Interviewer: The target is a polymerase beta nucleotidyltransferase domain-containing protein from Veillonella. Where does the nanobody sit on it?

Target sequence: MVKFNTSQKEITLEEIQNITTPLFKKYGFKSAYLFGYYASNTTIIDIDIEFMVEDSDKTEELDMLDWYDMIDDFEHTLQLPCQITDIDILKSDNHNYLKKKYYDKSILIYKEN

Starting nanobody: EVQLVESGGGLVQPGGSLTLSCAASGFTLSGYTNAWYRQAPGKKRELVAGIESDGSTKYMDSVKGRFTISRDNAKNSVYLQMNSLRAEDTAVYYCATFEGYLGSAGRYGKRLWGQGTLVTVSS

Predicted complex (target, then binder):
Amino acid sequence: MVKFNTSQKEITLEEIQNITTPLFKKYGFKSAYLFGYYASNTTIIDIDIEFMVEDSDKTEELDMLDWYDMIDDFEHTLQLPCQITDIDILKSDNHNYLKKKYYDKSILIYKEN
Amino acid sequence: EVQLVESGGGLVQPGGSLTLSCAASGFTLSGYTNAWYRQAPGKKRELVAGIESDGSTKYMDSVKGRFTISRDNAKNSVYLQMNSLRAEDTAVYYCATFEGYLGSAGRYGKRLWGQGTLVTVSS
Repeated sequence: MVKFNTSQKEITLEEIQNITTPLFKKYGFKSAYLFGYYASNTTIIDIDIEFMVEDSDKTEELDMLDWYDMIDDFEHTLQLPCQITDIDILKSDNHNYLKKKYYDKSILIYKEN
Repeated sequence: EVQLVESGGGLVQPGGSLTLSCAASGFTLSGYTNAWYRQAPGKKRELVAGIESDGSTKYMDSVKGRFTISRDNAKNSVYLQMNSLRAEDTAVYYCATFEGYLGSAGRYGKRLWGQGTLVTVSS
């Protein structure tokens, strides 16, 4: 597997928010939450940065290739690997307890006006 | 072990042709979406061409008519035929497979990447 050669492995919540706000706006999401991160740490290291998003009519039209182009845009801009998950999948009754637990600890980082 | 291995890169003159190959092992390509990306030094990685599980294809505008993506299910491989190459096509080319197709889990899963193969177009 080939990854970005990133120069930054430590990033703060404020930096994540500042970097990604224009991206969430560019793509047109209604909202985005950072999750899988806990308050006991000031730095995210050696794990994917995980976002949970609420789709708009515009973002619902992204096909699989568009979706992964978007993730590539985020990863390039952040210089760190990330994942973006649709909020509806995390609300599914068919998924394990751990996903519900992470949903309760999410941090709102973007909301459209 | 699940992996993708690219081959076929090299040095070619402007106007020339190359065929890139991507062989999969540990899983069957035909059930997934497969794509070629490229990254030139100092630039962001960009999608070049993709082939969906149903066989439909997508190309970036600058390569339409010059590049062709195809999949050979018998060889479990994806190809990128590159014709009429230009200097701006110089990049490391990466094969990717989209692991999340089968479940709508998280909308789409993580990508599996190959190691890349260098294509240099110069006189």

Designer: On a mostly helical site, where acidic residues surround the target's hydrophobic M64, L65, W67 and Y68. Structures and binding outcomes here are predictions from a modeled interface, not measurements. Numbering runs sequentially along each chain, and each variant is compared with its parent, the best design so far.

Interviewer: What do F98D, Y108W and R111H do in the nanobody's third binding loop, CDR3?

Designer: They are predicted to weaken binding greatly, leaving no reliable pose. The parent's F98 rests against target M64, L65 and Y68, while R111 forms salt bridges with target D72 and E75. Burying an acid and losing a positive charge could both hurt.

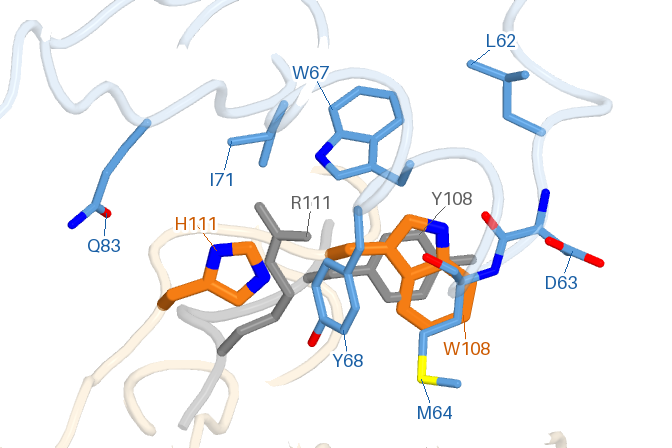
Y108W and R111H near target W67 and Y68, with old side chains gray, new ones orange and target residues blue. In every panel, a dashed line is a polar contact in that particular model; the text goes by what most predictions agree on, which may be fewer bonds.

Interviewer: And G109N with K110V, in the same loop?

Designer: Computed binding goes down. In the parent, G109's backbone hydrogen-bonds to target Y68, and K110 pairs with target D48. Valine cannot form that salt bridge, though the new contacts are uncertain.

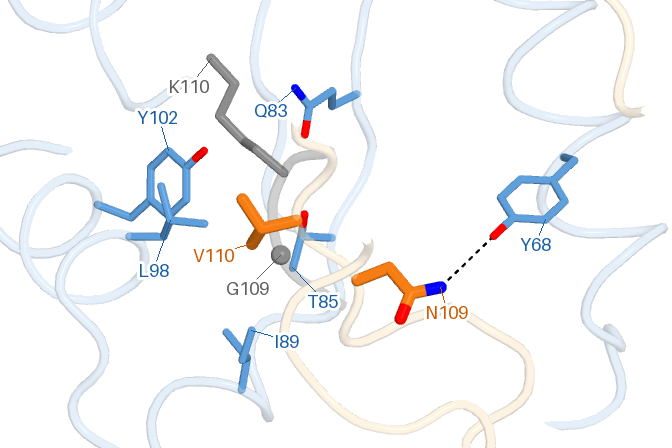
G109N and K110V near target Y68 and Q83.

Interviewer: What about G31Y in CDR1, with A105P and Y108L in CDR3?

Designer: The calculation strongly disfavors them. The original G31 and A105 make no lasting contact, and Y108 only grazes target W67 and Y68. With the new placement unresolved, contacts don't explain this.

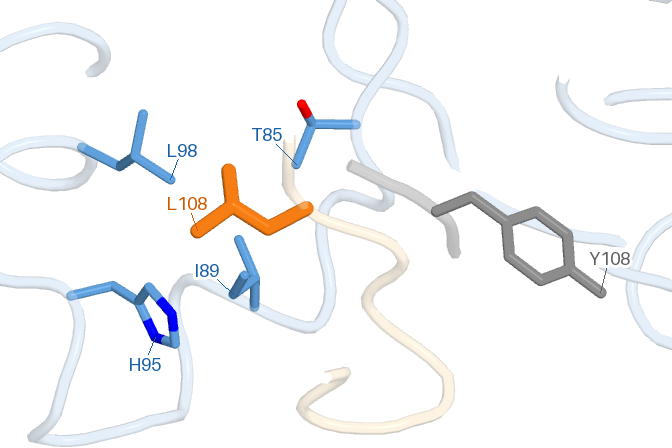
Y108L near target I89 and H95.

Interviewer: S104E, Y108I and K110Y, all in CDR3?

Designer: The predicted effect is negative, and the pose uncertain. Tyrosine removes the charge facing target D48, while glutamate replaces a serine that skims target I89. A more negative loop may suit this acidic site poorly.

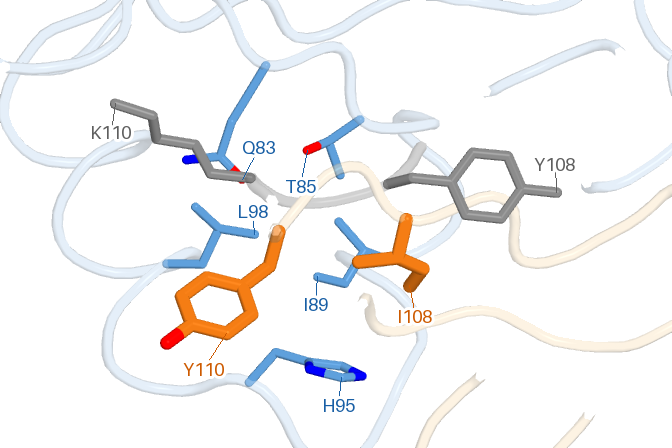
Y108I and K110Y near target Q83 and I89.

Interviewer: How do F98S and K110V fare?

Designer: Computed binding falls sharply, with no dependable pose. The ring covering the target's hydrophobic patch and the charge pairing with its D48 vanish together, so either loss could matter.

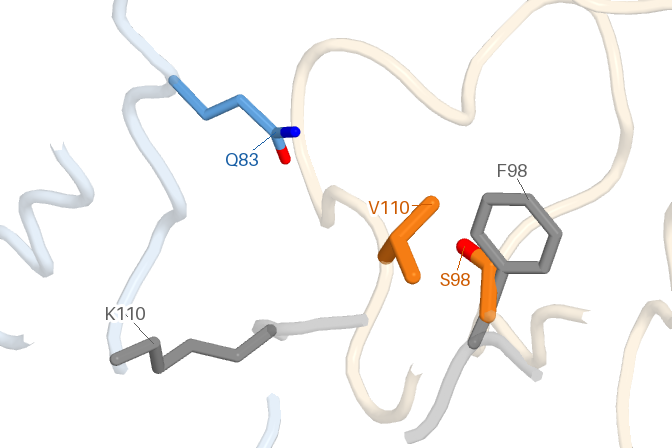
K110V and F98S, with target Q83.

Interviewer: R107I, Y108F and R111L in CDR3?

Designer: They are predicted to weaken binding. The parent's R107 pairs with target D55 and hydrogen-bonds to the target backbone at T59, E60 and L62. The new arrangement is unclear, but hydrocarbon side chains cannot reproduce either arginine's salt bridges.

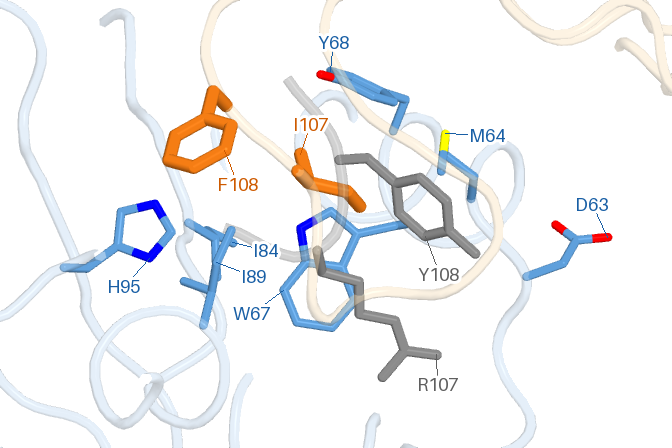
R107I and Y108F near target M64 and W67.

Interviewer: G50P in CDR2, with F98P and R111K?

Designer: The predicted effect is strongly negative, with no trustworthy placement. Lysine keeps the charge, but prolines replace the binder's F98 ring and a glycine brushing target L65. They may also distort the backbone.

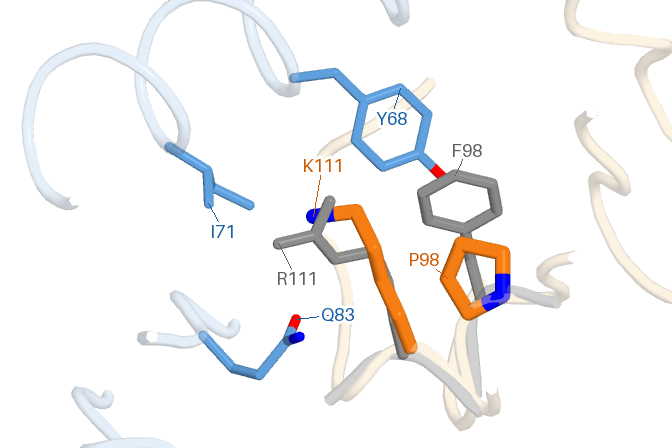
R111K and F98P near target Y68 and I71.

Interviewer: What happens with S104I, R107W and G109W?

Designer: Computed binding drops steeply, and no convincing pose emerges. The binder gives up R107's polar network, and two tryptophans may crowd the loop beside target W67 and Y68.

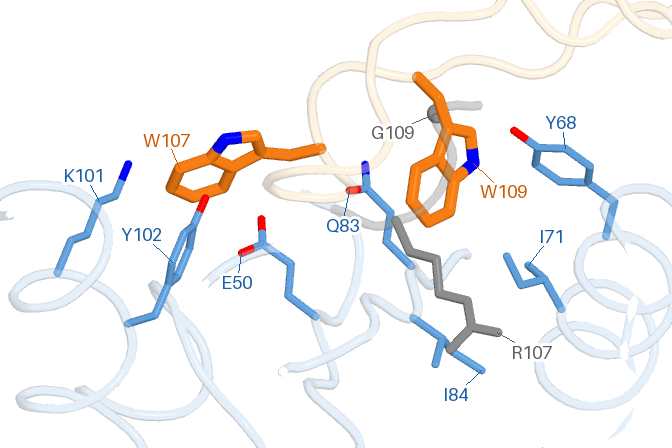
R107W and G109W near target Y68 and Q83.

Interviewer: Y108I with K110Q?

Designer: The calculation disfavors the pair and leaves its contacts unsettled. Glutamine is polar but neutral, so losing the salt bridge to target D48 is again plausible, though Y108I may contribute.

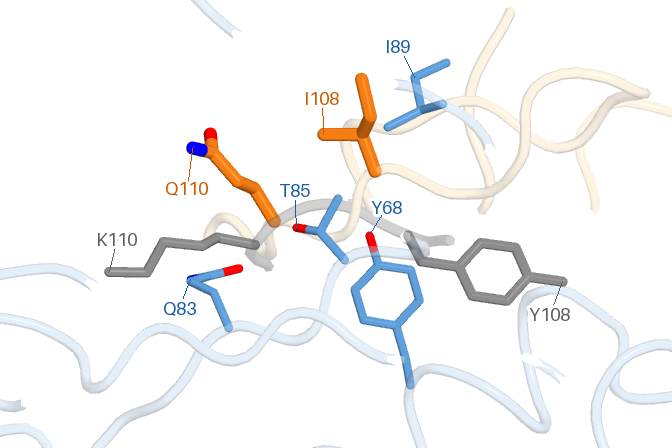
Y108I and K110Q near target Y68 and Q83.

Interviewer: A105V with R111A?

Designer: The predicted effect is negative. The parent's A105 has no steady partner, whereas R111 engages target Y68, D72 and E75. Alanine probably forfeits those contacts, although the pose is unreliable.

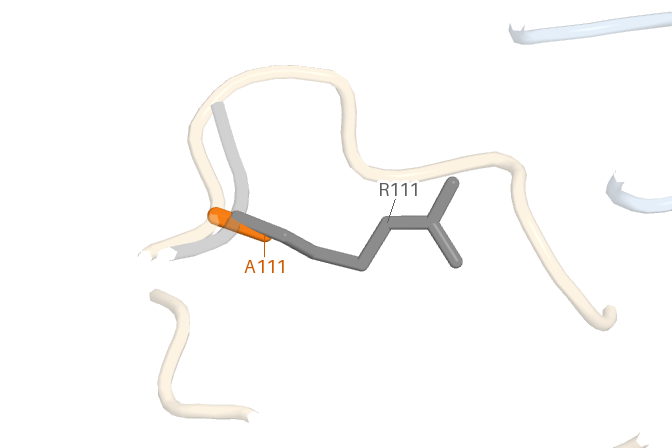
R111A, with the old binder overlaid on the new pose and no target residue close enough to draw.

Interviewer: K58F in CDR2, with Y108V?

Designer: They are predicted to weaken binding substantially. The parent's K58 bridges target D63 and D66 while lying against L65. Phenylalanine could supply only the hydrophobic part, and the new placement is uncertain.

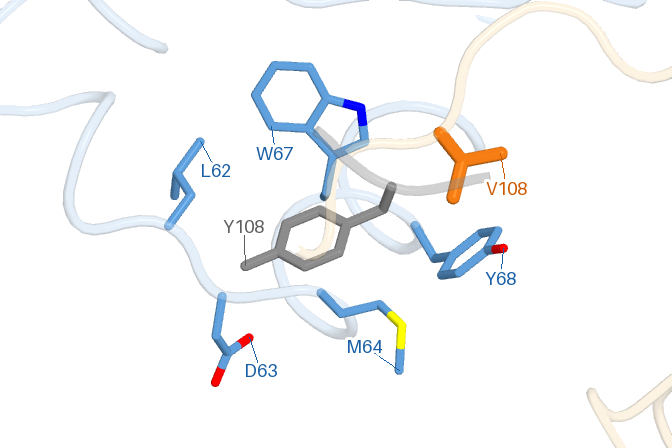
Y108V near target M64, W67 and Y68.

Interviewer: S53T in CDR2, with A105G?

Designer: Computed binding is essentially unchanged, so the parent stays. Binder position 53 has no stable contact either way. G105 gains a backbone hydrogen bond with target I89, without evident net benefit.

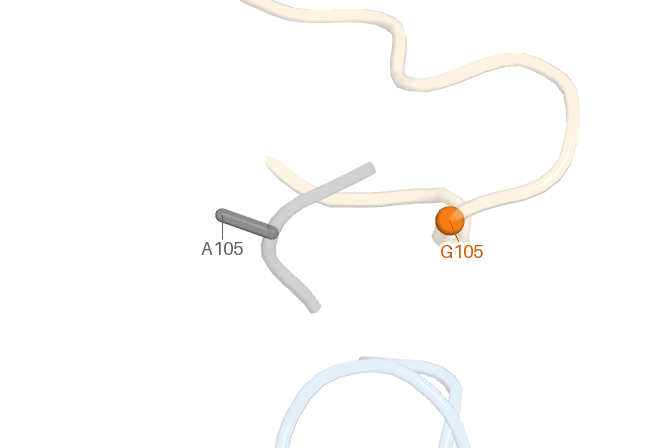
A105G, with the old binder overlaid on the new pose and no target residue within drawing range.

Interviewer: F98I with K110R?

Designer: This variant is predicted to strengthen binding and becomes the parent. I98 still touches target M64 and Y68, though not L65, and R110 keeps the contacts with target D48 and Q83. Framework R45 also meets target D72. Preserving the chemistry while changing shape may improve the fit, but neither mutation can be credited alone.

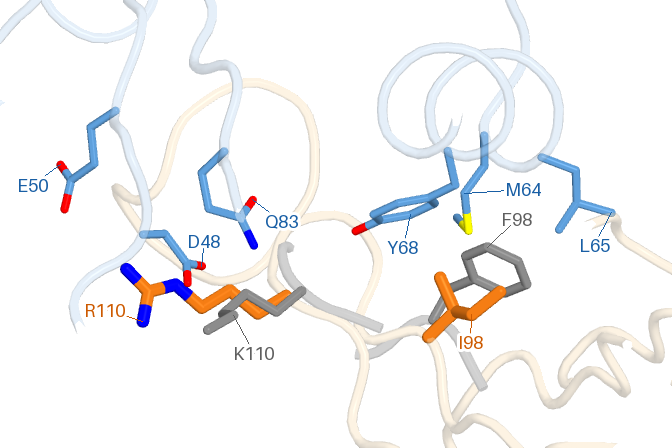
F98I and K110R near target D48, M64 and Y68.

Interviewer: R107I with R110K?

Designer: Computed binding goes down. I107 lies against target M64, W67 and Y68, but loses arginine's salt bridge and hydrogen bonds. K110 still pairs with target D48, while the pose shifts and framework R45 leaves target D72. Hydrophobic contact seems a poor substitute for that polar network.

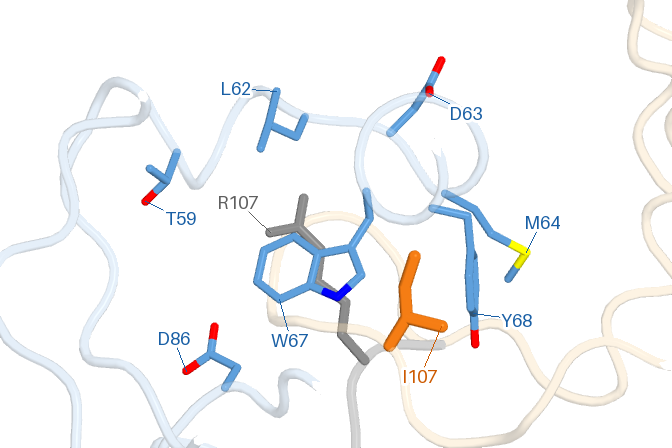
R107I near target M64, W67 and Y68.

Interviewer: G109L with R110K?

Designer: The pair is disfavored by the calculation. L109 keeps its backbone bond and adds contact with the target's hydrophobic patch, but K110 trades target D48 and Q83 for a backbone bond to Y68. Since lysine reaches D48 in other designs, leucine may be displacing it.

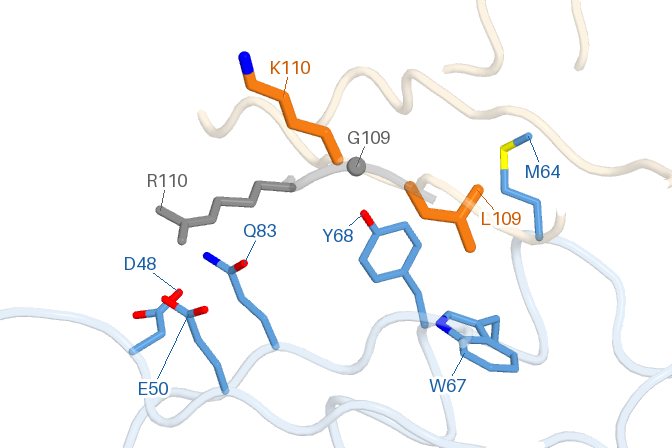
G109L and R110K near target D48 and Y68.

Interviewer: R107I, Y108L and R110Y?

Designer: The predicted effect is strongly negative, with no credible pose. The charges facing target D55 and D48 both disappear. So does Y108's ring, which in this parent nestles against target D63, M64, W67 and Y68.

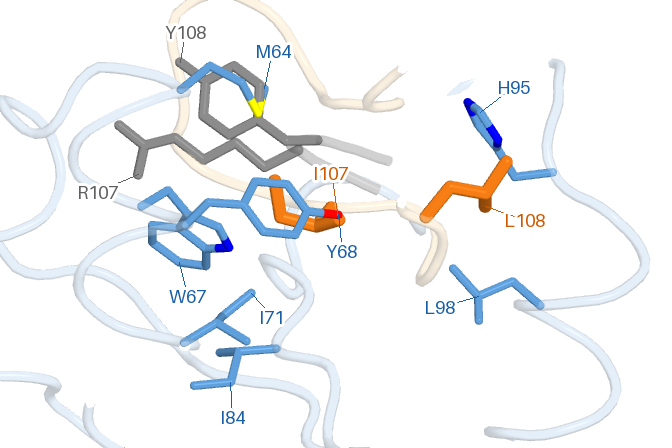
R107I and Y108L near target W67 and Y68.

Interviewer: Y108M with R110E?

Designer: They are predicted to weaken binding. M108 moves from the hydrophobic patch to target I89 and H95, and E110 puts a negative charge beside target D48. Binder E52 also approaches target D63. Repulsion may outweigh new contacts from binder T33 and L112.

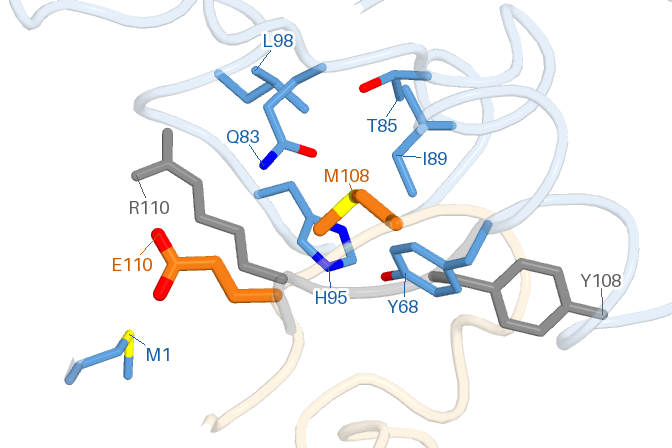
Y108M and R110E near target Q83, I89 and H95.

Interviewer: E52Y and K58R in CDR2, with L102G in CDR3?

Designer: Computed binding goes up, and all three are carried forward. Where E52 has no steady contact, Y52 hydrogen-bonds to target D63 and leans on L65. R58 retains the bridges to target D63 and D66, and position 102 stays out of contact. Binder T33 gains packing, and R107 and R110 gain backbone bonds. Replacing an acid near acids plausibly helps, but its share isn't isolated.

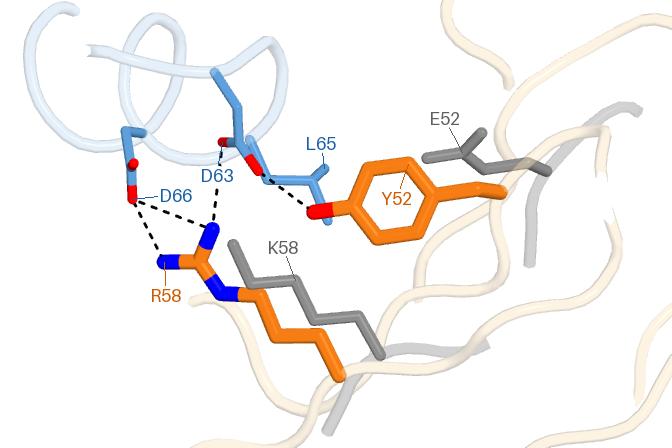
K58R and E52Y near target D63, L65 and D66.

Interviewer: R58H, R107F and R111N?

Designer: The calculation heavily disfavors them, and the pose is unresolved. The parent's arginines pair with target D63, D66, D55 and D72, which these largely neutral replacements are unlikely to match.

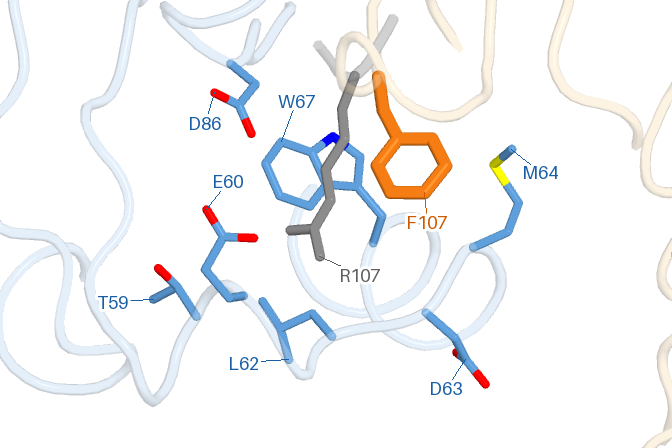
R107F near target E60, W67 and D86.

Interviewer: Which design comes out best?

Designer: The one carrying E52Y, K58R, F98I, L102G and K110R. Its predicted binding is far better than the start's, with moderate confidence in the modeled interface.

Final sequence: EVQLVESGGGLVQPGGSLTLSCAASGFTLSGYTNAWYRQAPGKKRELVAGIYSDGSTRYMDSVKGRFTISRDNAKNSVYLQMNSLRAEDTAVYYCATIEGYGGSAGRYGRRLWGQGTLVTVSS

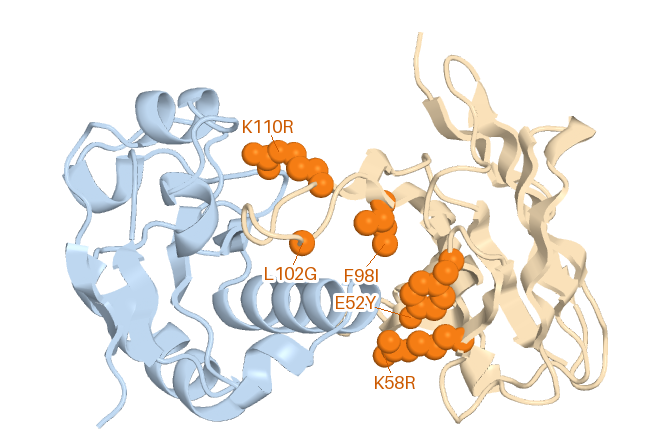
The final complex, with the target pale blue, the binder pale orange and changed side chains as orange spheres.

Interviewer: So what does this target want from a binder?

Designer: The predictions favor a hydrophobic center ringed by positive charge. Binder I98 covers target M64 and Y68, while Y52 offers a ring to target L65 and a hydrogen bond to D63. Binder arginines meet the target's acids: R58 at D63 and D66, R107 at D55, R110 at D48 and R111 at D72, supported by framework K44 and R45.

Because mutations come in groups, these preferences are inferences. The calculations favor keeping glycine at binder position 109 and tyrosine at 108, and avoiding polar residues or proline at 98 and neutral or acidic replacements for those arginines.